# Redesigning a minibinder against a CdiI immunity domain protein from Dyella

Target sequence: MGRLDQFFGGYFHQDWSEDDSSWQAVVWRYRADGMGAEAGLVAEEIVQLINRNPDDDSLAAKLNQLGCFYWPGAKDLYRAWLFEVADALR

Starting binder sequence: SRRFRGVRIYVNINEDGVFIFARLPGRKRPLFFYGPPGDGPVHVERPTPEEYELVREALLEALEVFRRELSPEDYEAFRRVAYAVIEALRRAL

Here is the predicted structure of the unmutated complex.
């Protein structure tokens, strides 16, 4: 299923900061775009992604493969950020 | 992203498939998302005829460039998706 590819690749693409001032703004826009039913499913898939990638390097690599260009400042900060994103999507 | 005819085209090729997004200069959202298994468009915003032609021409130029840049396998996967996107946008007119 390509739901995370759409979310990360489509909304956190290479130029994402031209469209939004913060990651919270990106998530708000995703939900405002009428993606309500998808938002809950994306949140569930993010939690599964976190659980399947307990190593910080593997989690960062998977986000890169999904097309995520958000950088939290260090690889070990992705996990906390993803939980916050999942909460914001609910 | 790469620019072709002023259109920003984003291509992500990974184990989930080929994903293509396009941004036009006056739109805040991608004109379309195309990907996942099943190879159908996930979301298509209705283009104007002028936007359709511009994106179609941009994707055709991208095909010429990516033929030289991608592996044969990745290029064929991209090519299939690019033509499917062009058809989906045409139907959305």
């Amino acid at each position: 299923m390509g739901r995370l590819d759409q979310f990360f690749g489509g909304y956190f693409h290479q130029d994402w900061s031209e469209d939004d001032s913060s990651w919270q703004a990106v998530v708000w826009r995703y939900r405002a775009d009428g993606m309500g039913a998808e938002a809950g499913l994306v949140a569930e898939e993010i939690v599964q992604l976190i659980n399947r990638n307990p190593d910080d390097d593997s989690l960062a690599a998977k986000l890169n493969q999904l097309g995520c260009f958000y950088w939290p400042g260090a690889k070990d900060l992705y996990r906390a950020w993803l939980f916050e994103v999942a909460d914001a999507l609910r | 992203s790469r620019r072709f005819r002023g259109v920003r085209i984003y291509v992500n090729i990974n184990e989930d498939g080929v994903f293509i997004f396009a941004r036009l200069p006056g739109r805040k959202r991608p004109l379309f998302f195309y990907g996942p298994p099943g190879d159908g468009p996930v979301h298509v915003e209705r283009p104007t005829p002028e936007e359709y032609e511009l994106v179609r021409e941009a994707l055709l130029e991208a095909l010429e460039v990516f033929r030289r840049e991608l592996s044969p396998e990745d290029y064929e996967a991209f090519r299939r998706v690019a033509y499917a996107v062009i058809e989906a946008l045409r139907r959305a007119l």

Every structure and binding change described here is a computational prediction, and none has been measured.

## The binder's sheet and its surroundings

The first design changes binder Arg8 to Asn, Asn14 to Tyr and Phe21 to Met, which lowers predicted binding sharply. In the starting binder, Arg8 forms salt bridges with target Asp15 and Glu18, Asn14 hydrogen-bonds to the backbone of target Gln65, and Phe21 lies against target Gly9 and Gly10. The variant has no reliable pose, so its contacts are unknown. The starting binder remains the incumbent, the best design so far.

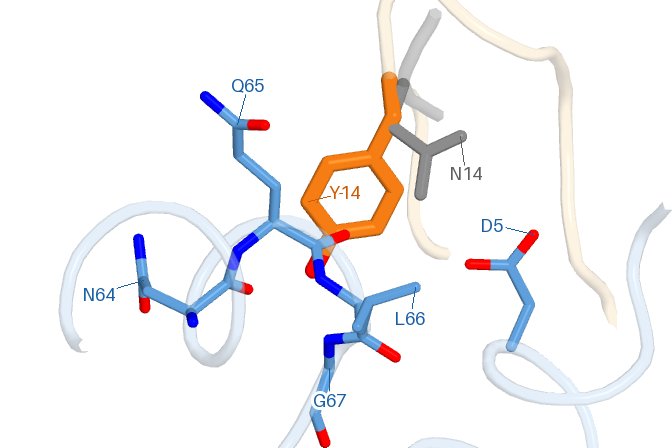
Binder Asn14 to Tyr, laid onto the earlier pose near target Asp5 and Gln65, with the old side chain gray, the new one orange and target residues blue. These views use one predicted model apiece and draw its polar contacts as dashes; the description keeps to bonds found in a majority of the models.

Relative to the incumbent, a design with Asp16 to Asn, Phe21 to Leu and Arg23 to Gln is predicted to bind far worse. It removes a negative charge near target Asp5, but also the ring over the target's glycines and the arginine that engages target His13 and Asp19. Those losses may outweigh any relief of repulsion, though no dependable pose emerges to show it.

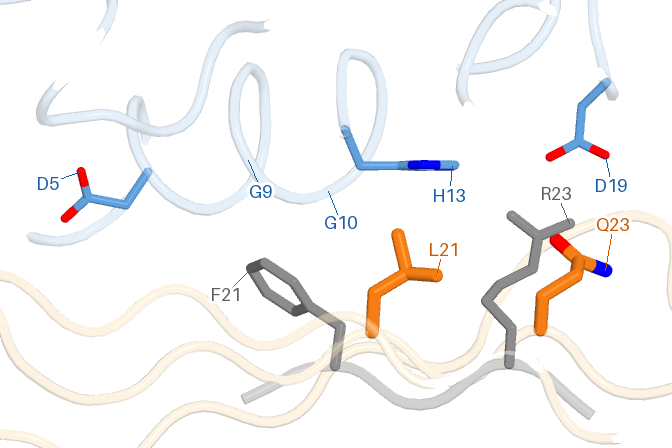
Binder Phe21 to Leu and Arg23 to Gln, with target Gly9, Gly10, His13 and Asp19.

Judged against the incumbent, Pro47 to Leu with Phe66 to Tyr confers greatly improved predicted binding, and both are carried forward. Neither the loop position 47 nor the helix position 66 holds a steady target contact, before or after. Instead the pose shifts. Binder Arg8 gains a salt bridge to target Asp19 and loses the one to Asp15, while binder Pro30 settles against target Tyr11. Binder Ser1 loses its hydrogen bond to target Gln14, binder Arg29 loses its salt bridge to target Asp33, and binder Arg23 nears the like-charged target Arg29. The benefit seems indirect and cannot be assigned to either substitution.

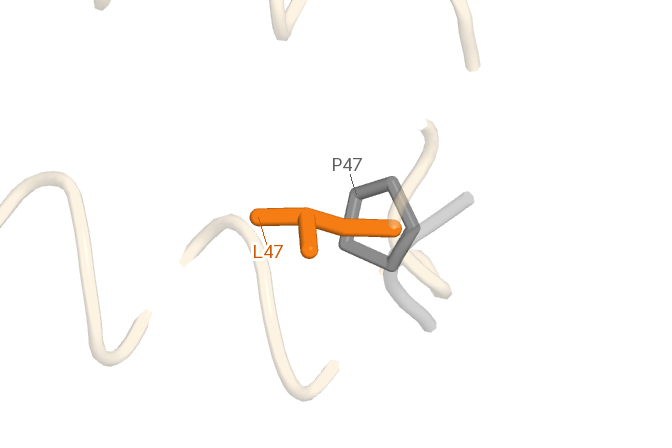
Binder Pro47 to Leu, with the old binder laid onto the new pose and no target residue close enough to draw.

Here Arg8 to Glu with Phe32 to Asn lowers predicted binding steeply, and the complex cannot be modelled with confidence. An acid replaces the partner of target Asp19, plausibly turning attraction into repulsion. On the binder's third strand, a small polar group replaces the ring resting on target Gln6.

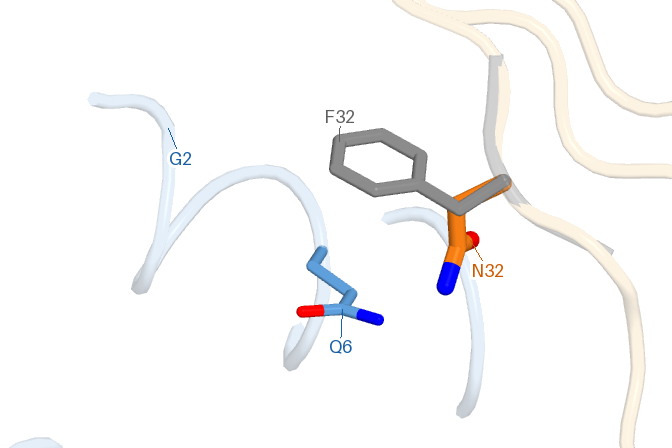
Binder Phe32 to Asn, laid onto the earlier pose beside target Gly2 and Gln6.

Against the same incumbent, Arg8 to Glu, Asn12 to Gln and Tyr34 to Asn together probably bind far worse in the model, which finds no trustworthy pose. Besides repeating the charge reversal, this design lengthens the amide that hydrogen-bonds to the backbone of target Gln65 and removes the ring touching target Met1. Backbone hydrogen bonds need precise geometry, so even one extra methylene could matter.

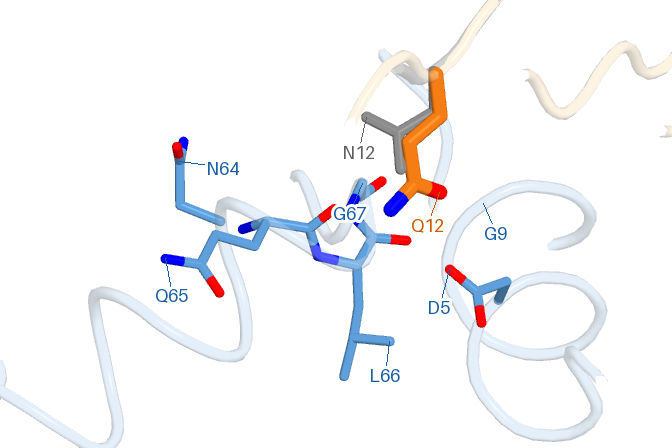
Binder Asn12 to Gln, laid onto the earlier pose near target Asn64, Gln65 and Leu66.

Phe21 to Tyr with Lys28 to Arg confers diminished predicted binding. Binder Tyr21 keeps the ring's contacts with target Gln6, Gly9 and Gly10 and adds a hydrogen bond to the backbone of target Asp5. Binder Arg28 forms a salt bridge with target Asp33, which the lysine only grazed. These gains do not explain the decline, although burying a hydroxyl may cost more in lost hydration than its new bond repays.

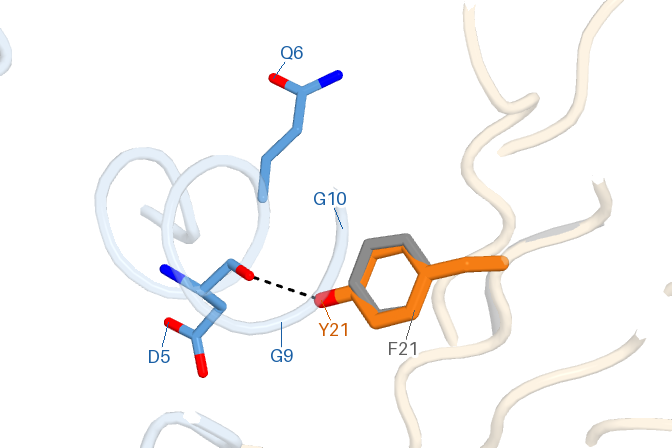
Binder Phe21 to Tyr, with target Asp5, Gln6, Gly9 and Gly10.

Here Asn12 to His with Tyr34 to Ile greatly lowers computed binding. Binder His12 leans on target Leu66 in place of the hydrogen bond to Gln65, and binder Ile34 has no lasting contact where tyrosine reached target Met1. Binder Ser1 gains a hydrogen bond to target Asp15 and binder Arg23 moves clear of target Arg29, but these apparently do not compensate.

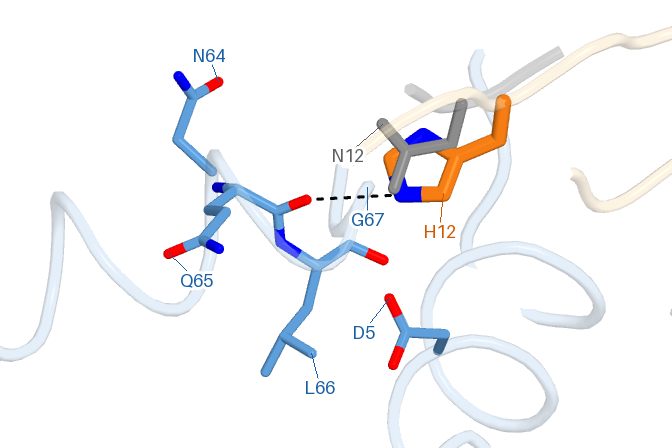
Binder Asn12 to His, with target Asn64, Gln65 and Leu66.

Relative to the incumbent, Tyr10 to Met with Arg29 to Leu is expected to bind much worse, with no reliable pose. Binder Tyr10, on the first strand, spreads across target His13, Gln14 and Asp15 and hydrogen-bonds to Asp15. Methionine has neither its flat face nor its hydroxyl. Binder Arg29 lay against target Asp33, a poor neighbor for leucine, so either substitution could contribute.

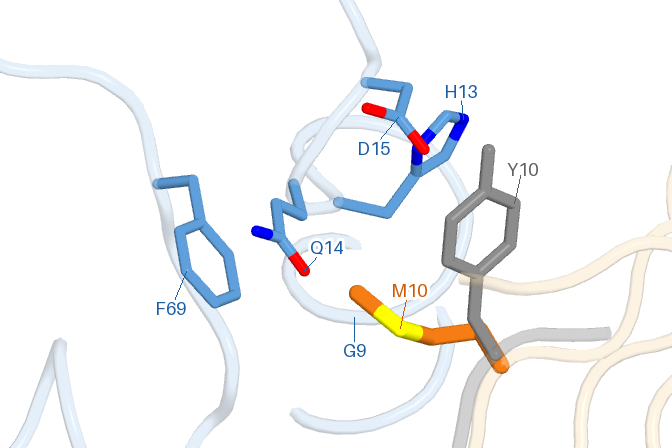
Binder Tyr10 to Met, with target His13, Gln14 and Asp15.

## Around target Asp5, Gln6 and Asp19

Judged against the incumbent, Asp16 to His with Leu24 to Ile confers improved predicted binding, and this design takes over. Binder Asp16 sat in a loop close to target Asp5, acid facing acid. Histidine makes no steady contact in this model, so relief of that repulsion is a plausible explanation. Binder position 24, also in a loop, stays off the target, but its contribution is not tested separately.

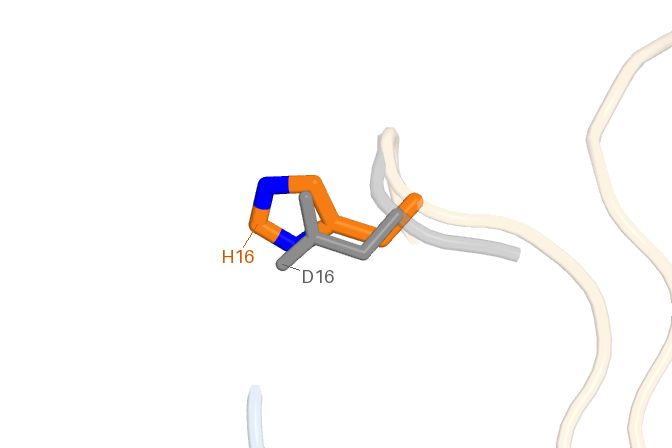
Binder Asp16 to His, with no target residue near enough to draw.

Here Phe4 to Glu, Ile13 to Val and Phe32 to Ile raise predicted binding, and all are kept. Of these, only binder position 32 steadily touches the target, where isoleucine rests on Gln6 as the ring did. Elsewhere, binder His16 now contacts and hydrogen-bonds to target Asp5, and binder Arg23 bonds to the backbone of target Gly10. Binder Asn14 loses some packing against target Gln65. Small adjustments in fit may underlie the gain.

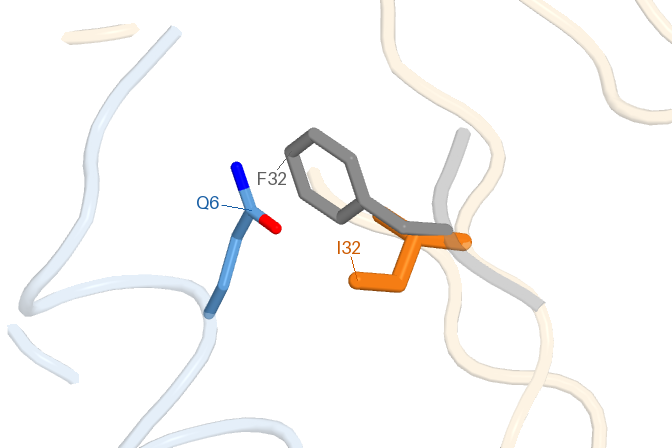
Binder Phe32 to Ile, beside target Gln6.

Relative to the new incumbent, Asn14 to Gln with Phe21 to Ile probably binds far worse, going by the prediction, and has no credible pose. Binder Asn14 now links target Asp5 and the backbone of Gln65 through hydrogen bonds, a geometry that a longer amide may miss. Glycines leave the target's helix exposed, which likely suits the flat ring of binder Phe21 better than a branched side chain.

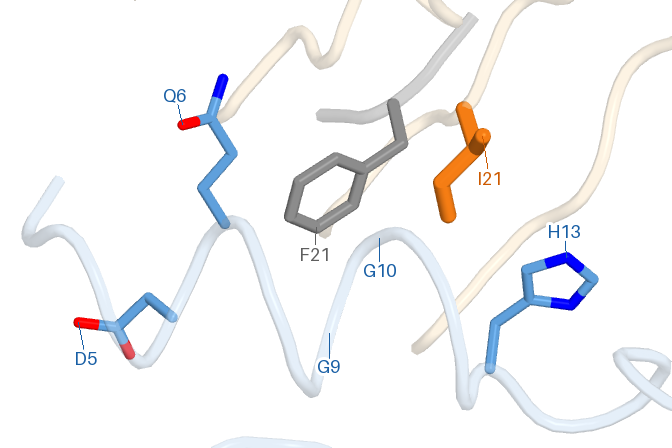
Binder Phe21 to Ile, with target Gln6, Gly9 and Gly10.

Arg8 to Trp with Ile32 to Ala confers greatly diminished predicted binding. Tryptophan cannot replace the salt bridge to target Asp19 and finds no steady contact, while alanine scarcely reaches target Gln6. The hydrogen bonds from binder Arg23 to target Gly10 and from binder Tyr66 to target Gln14, both present in the incumbent, also disappear. Losing charge pairing and packing together probably loosens the interface.

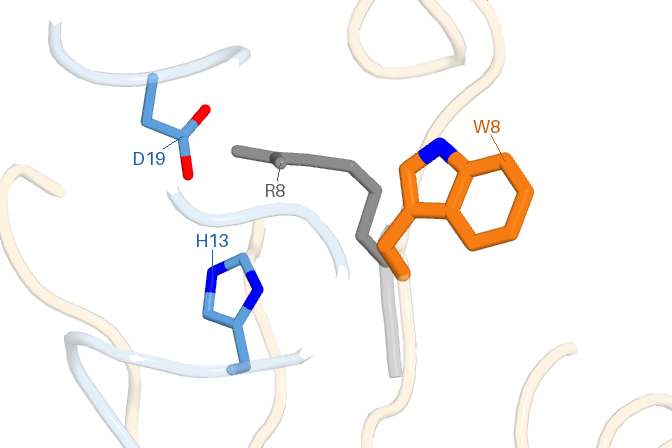
Binder Arg8 to Trp, with target His13 and Asp19.

## The binder's loops and the adjoining contacts

Here Arg3 to Leu with Arg29 to His keeps predicted binding about steady, so neither is adopted. Binder position 3 stays off the target. Binder His29 trades contact with target Asp33 for packing against target Tyr30 and Ala32, with hydrogen bonds to the target's Tyr11 and Ala32 backbone. Binder Phe19 and Lys28 also gain contacts, while binder Arg23 loses its bond to target Gly10. Additional contacts need not improve a prediction.

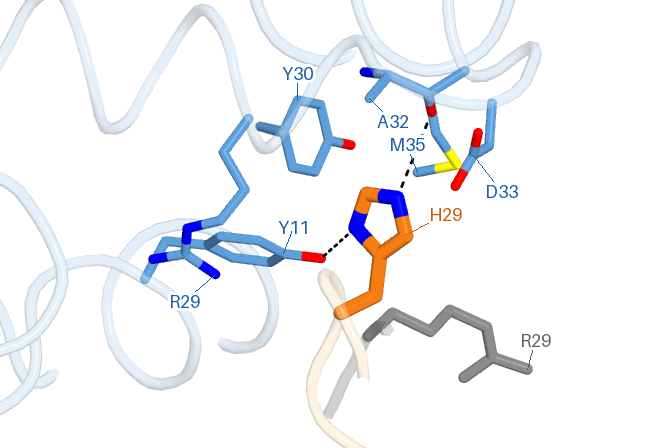
Binder Arg29 to His, with target Tyr11, Tyr30, Ala32 and Asp33.

Relative to the incumbent, Arg2 to Glu with Arg3 to Glu is predicted to bind about the same and is set aside. Binder Arg2 only brushed target Asp15 and Glu18, and neither glutamate makes a lasting contact. Binder Arg5 forms new salt bridges to target Glu18 and Asp19, which may offset the charge reversals.

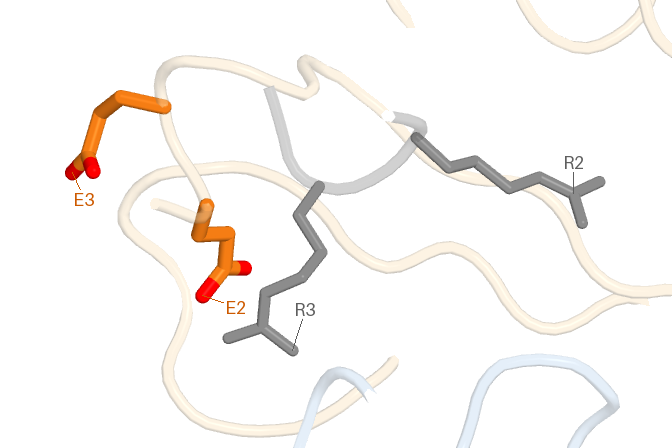
Binder Arg2 to Glu and Arg3 to Glu, with the old binder laid onto the new pose and no target residue close enough to draw.

Judged against the incumbent, Phe21 to Tyr with Glu45 to Arg confers much weaker predicted binding, and the pose becomes uncertain. Binder Glu45 lies in a loop with no steady target contact, so suspicion falls on the hydroxyl added beside target Gln6, Gly9 and Gly10. That fits the earlier tyrosine design, though neither tests it alone.

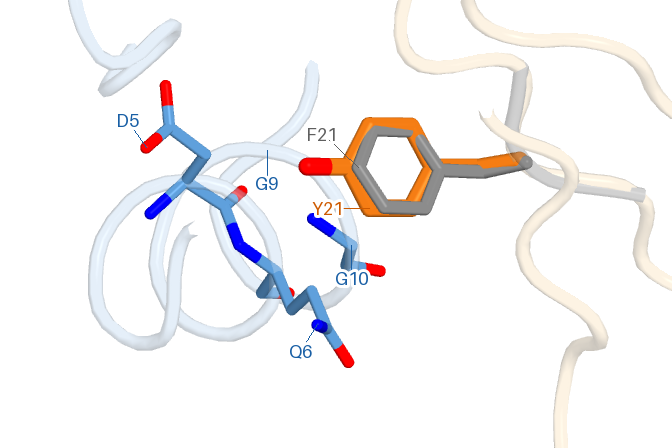
Binder Phe21 to Tyr, laid onto the earlier pose beside target Gln6, Gly9 and Gly10.

Here Ser1 to Tyr, Arg2 to Gln and Arg29 to Met lower computed binding sharply. The binder's first two residues lose their faint contacts with the target's acidic patch, while binder Met29 touches target Tyr11 as well as Asp33. Binder Arg23 loses its bond to target Gly10, but binder Arg8 gains a salt bridge to target Glu18, and binder Phe19 and Lys28 add contacts. This mixture does not explain so large a drop.

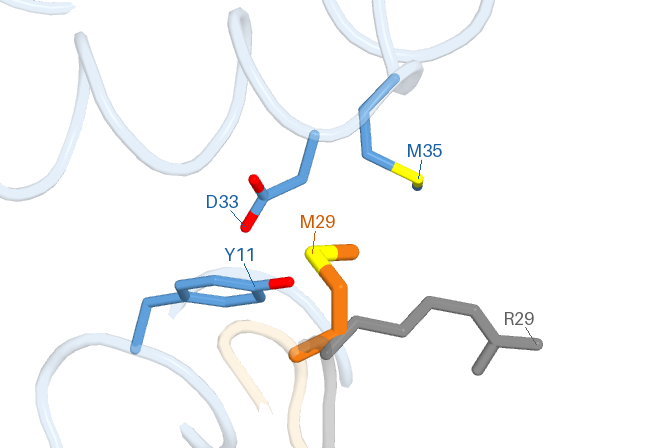
Binder Arg29 to Met, with target Tyr11 and Asp33.

Compared with the incumbent, Arg3 to Ala with Pro30 to Met probably binds worse in the model. Binder position 3 again makes no steady contact. Binder Met30 keeps proline's contact with target Tyr11 and also reaches Gly10, but binder Arg23 loses its bond to that glycine and binder Tyr34 leaves target Met1. Proline's rigidity may help hold this loop in place.

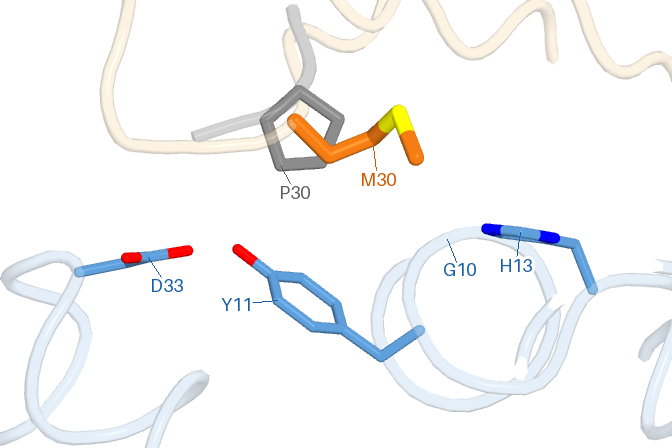
Binder Pro30 to Met, with target Gly10 and Tyr11.

Phe19 to Gly with Tyr34 to Phe confers greatly diminished predicted binding. Glycine removes the ring lying against target Asp5, only skims target Met1, and may destabilize the binder's second strand. Binder Phe34 keeps contact with target Met1 and adds Gln6, and binder His16 also reaches Met1. Meanwhile binder Phe21 slips off target Gln6, and binder Arg23 loses its bond to target Gly10. Glycine is the likelier cause, though it is not isolated.

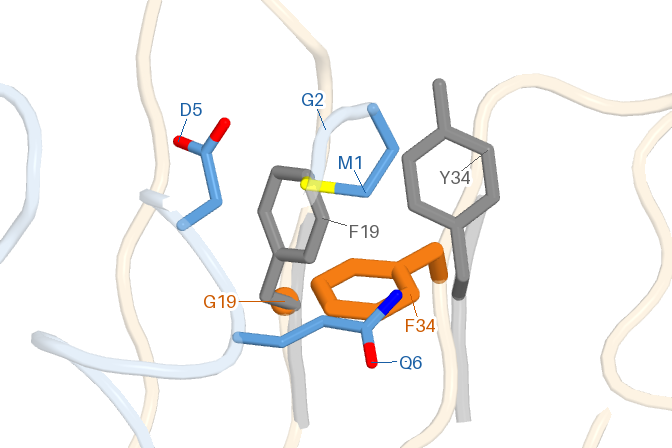
Binder Tyr34 to Phe and Phe19 to Gly, with target Met1, Asp5 and Gln6.

Here Arg3 to Glu with Tyr66 to Phe lowers predicted binding. Without its hydroxyl, binder position 66 loses the hydrogen bond to target Gln14. Binder Arg8 switches from target Asp19 to Glu18, binder Arg23 moves away from target Gly10 and Arg29, and binder Phe19 gains contact with target Gly2 and Gln6. Binder Glu3 stays off the target and was tolerated in an earlier pairing, which points toward the missing hydroxyl.

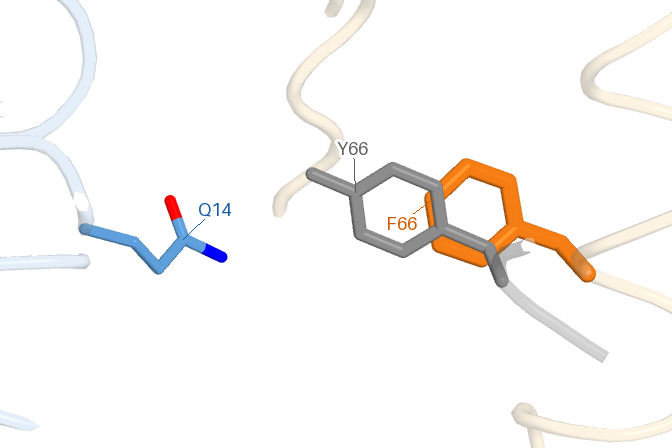
Binder Tyr66 to Phe, with target Gln14.

## The whole interface

The best design carries Phe4 to Glu, Ile13 to Val, Asp16 to His, Leu24 to Ile, Phe32 to Ile, Pro47 to Leu and Phe66 to Tyr. It has a confidently modelled interface and is predicted to bind far better than the starting binder.

Final binder sequence: SRRERGVRIYVNVNEHGVFIFARIPGRKRPLIFYGPPGDGPVHVERLTPEEYELVREALLEALEVYRRELSPEDYEAFRRVAYAVIEALRRAL

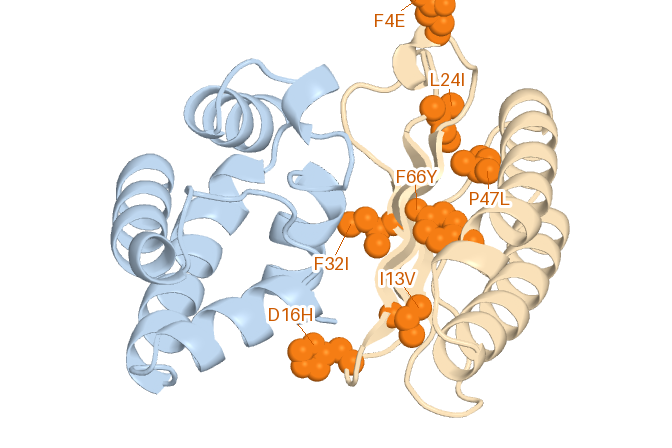
The final complex, with the target pale blue, the binder pale orange and side chains that differ from the start as orange spheres.

Because substitutions always came in groups, preferences at single positions are inferences. Along the target's first helix, the predictions favor broad nonpolar contact: binder Phe21 over target Gln6, Gly9 and Gly10, binder Phe19 against target Asp5, and a sizeable hydrophobe such as binder Ile32 on target Gln6. At the edges, binder Pro30 meets target Tyr11, and an aromatic at binder position 34 meets target Met1.

Around that patch, they favor well-placed polar groups. Binder Asn12 and Asn14 offer short amides to the backbone of target Gln65, and binder His16 suits target Asp5. Binder Tyr10 and Tyr66 hydrogen-bond to target Asp15 and Gln14, respectively. Binder Arg8 supplies positive charge to target Asp19, and binder Arg23 reaches the backbone of target Gly10.

The predictions argue against acids at binder positions 8 and 16, larger side chains at 12 and 14, very small ones at 19 and 32, and any of the tested replacements for Phe21, including tyrosine.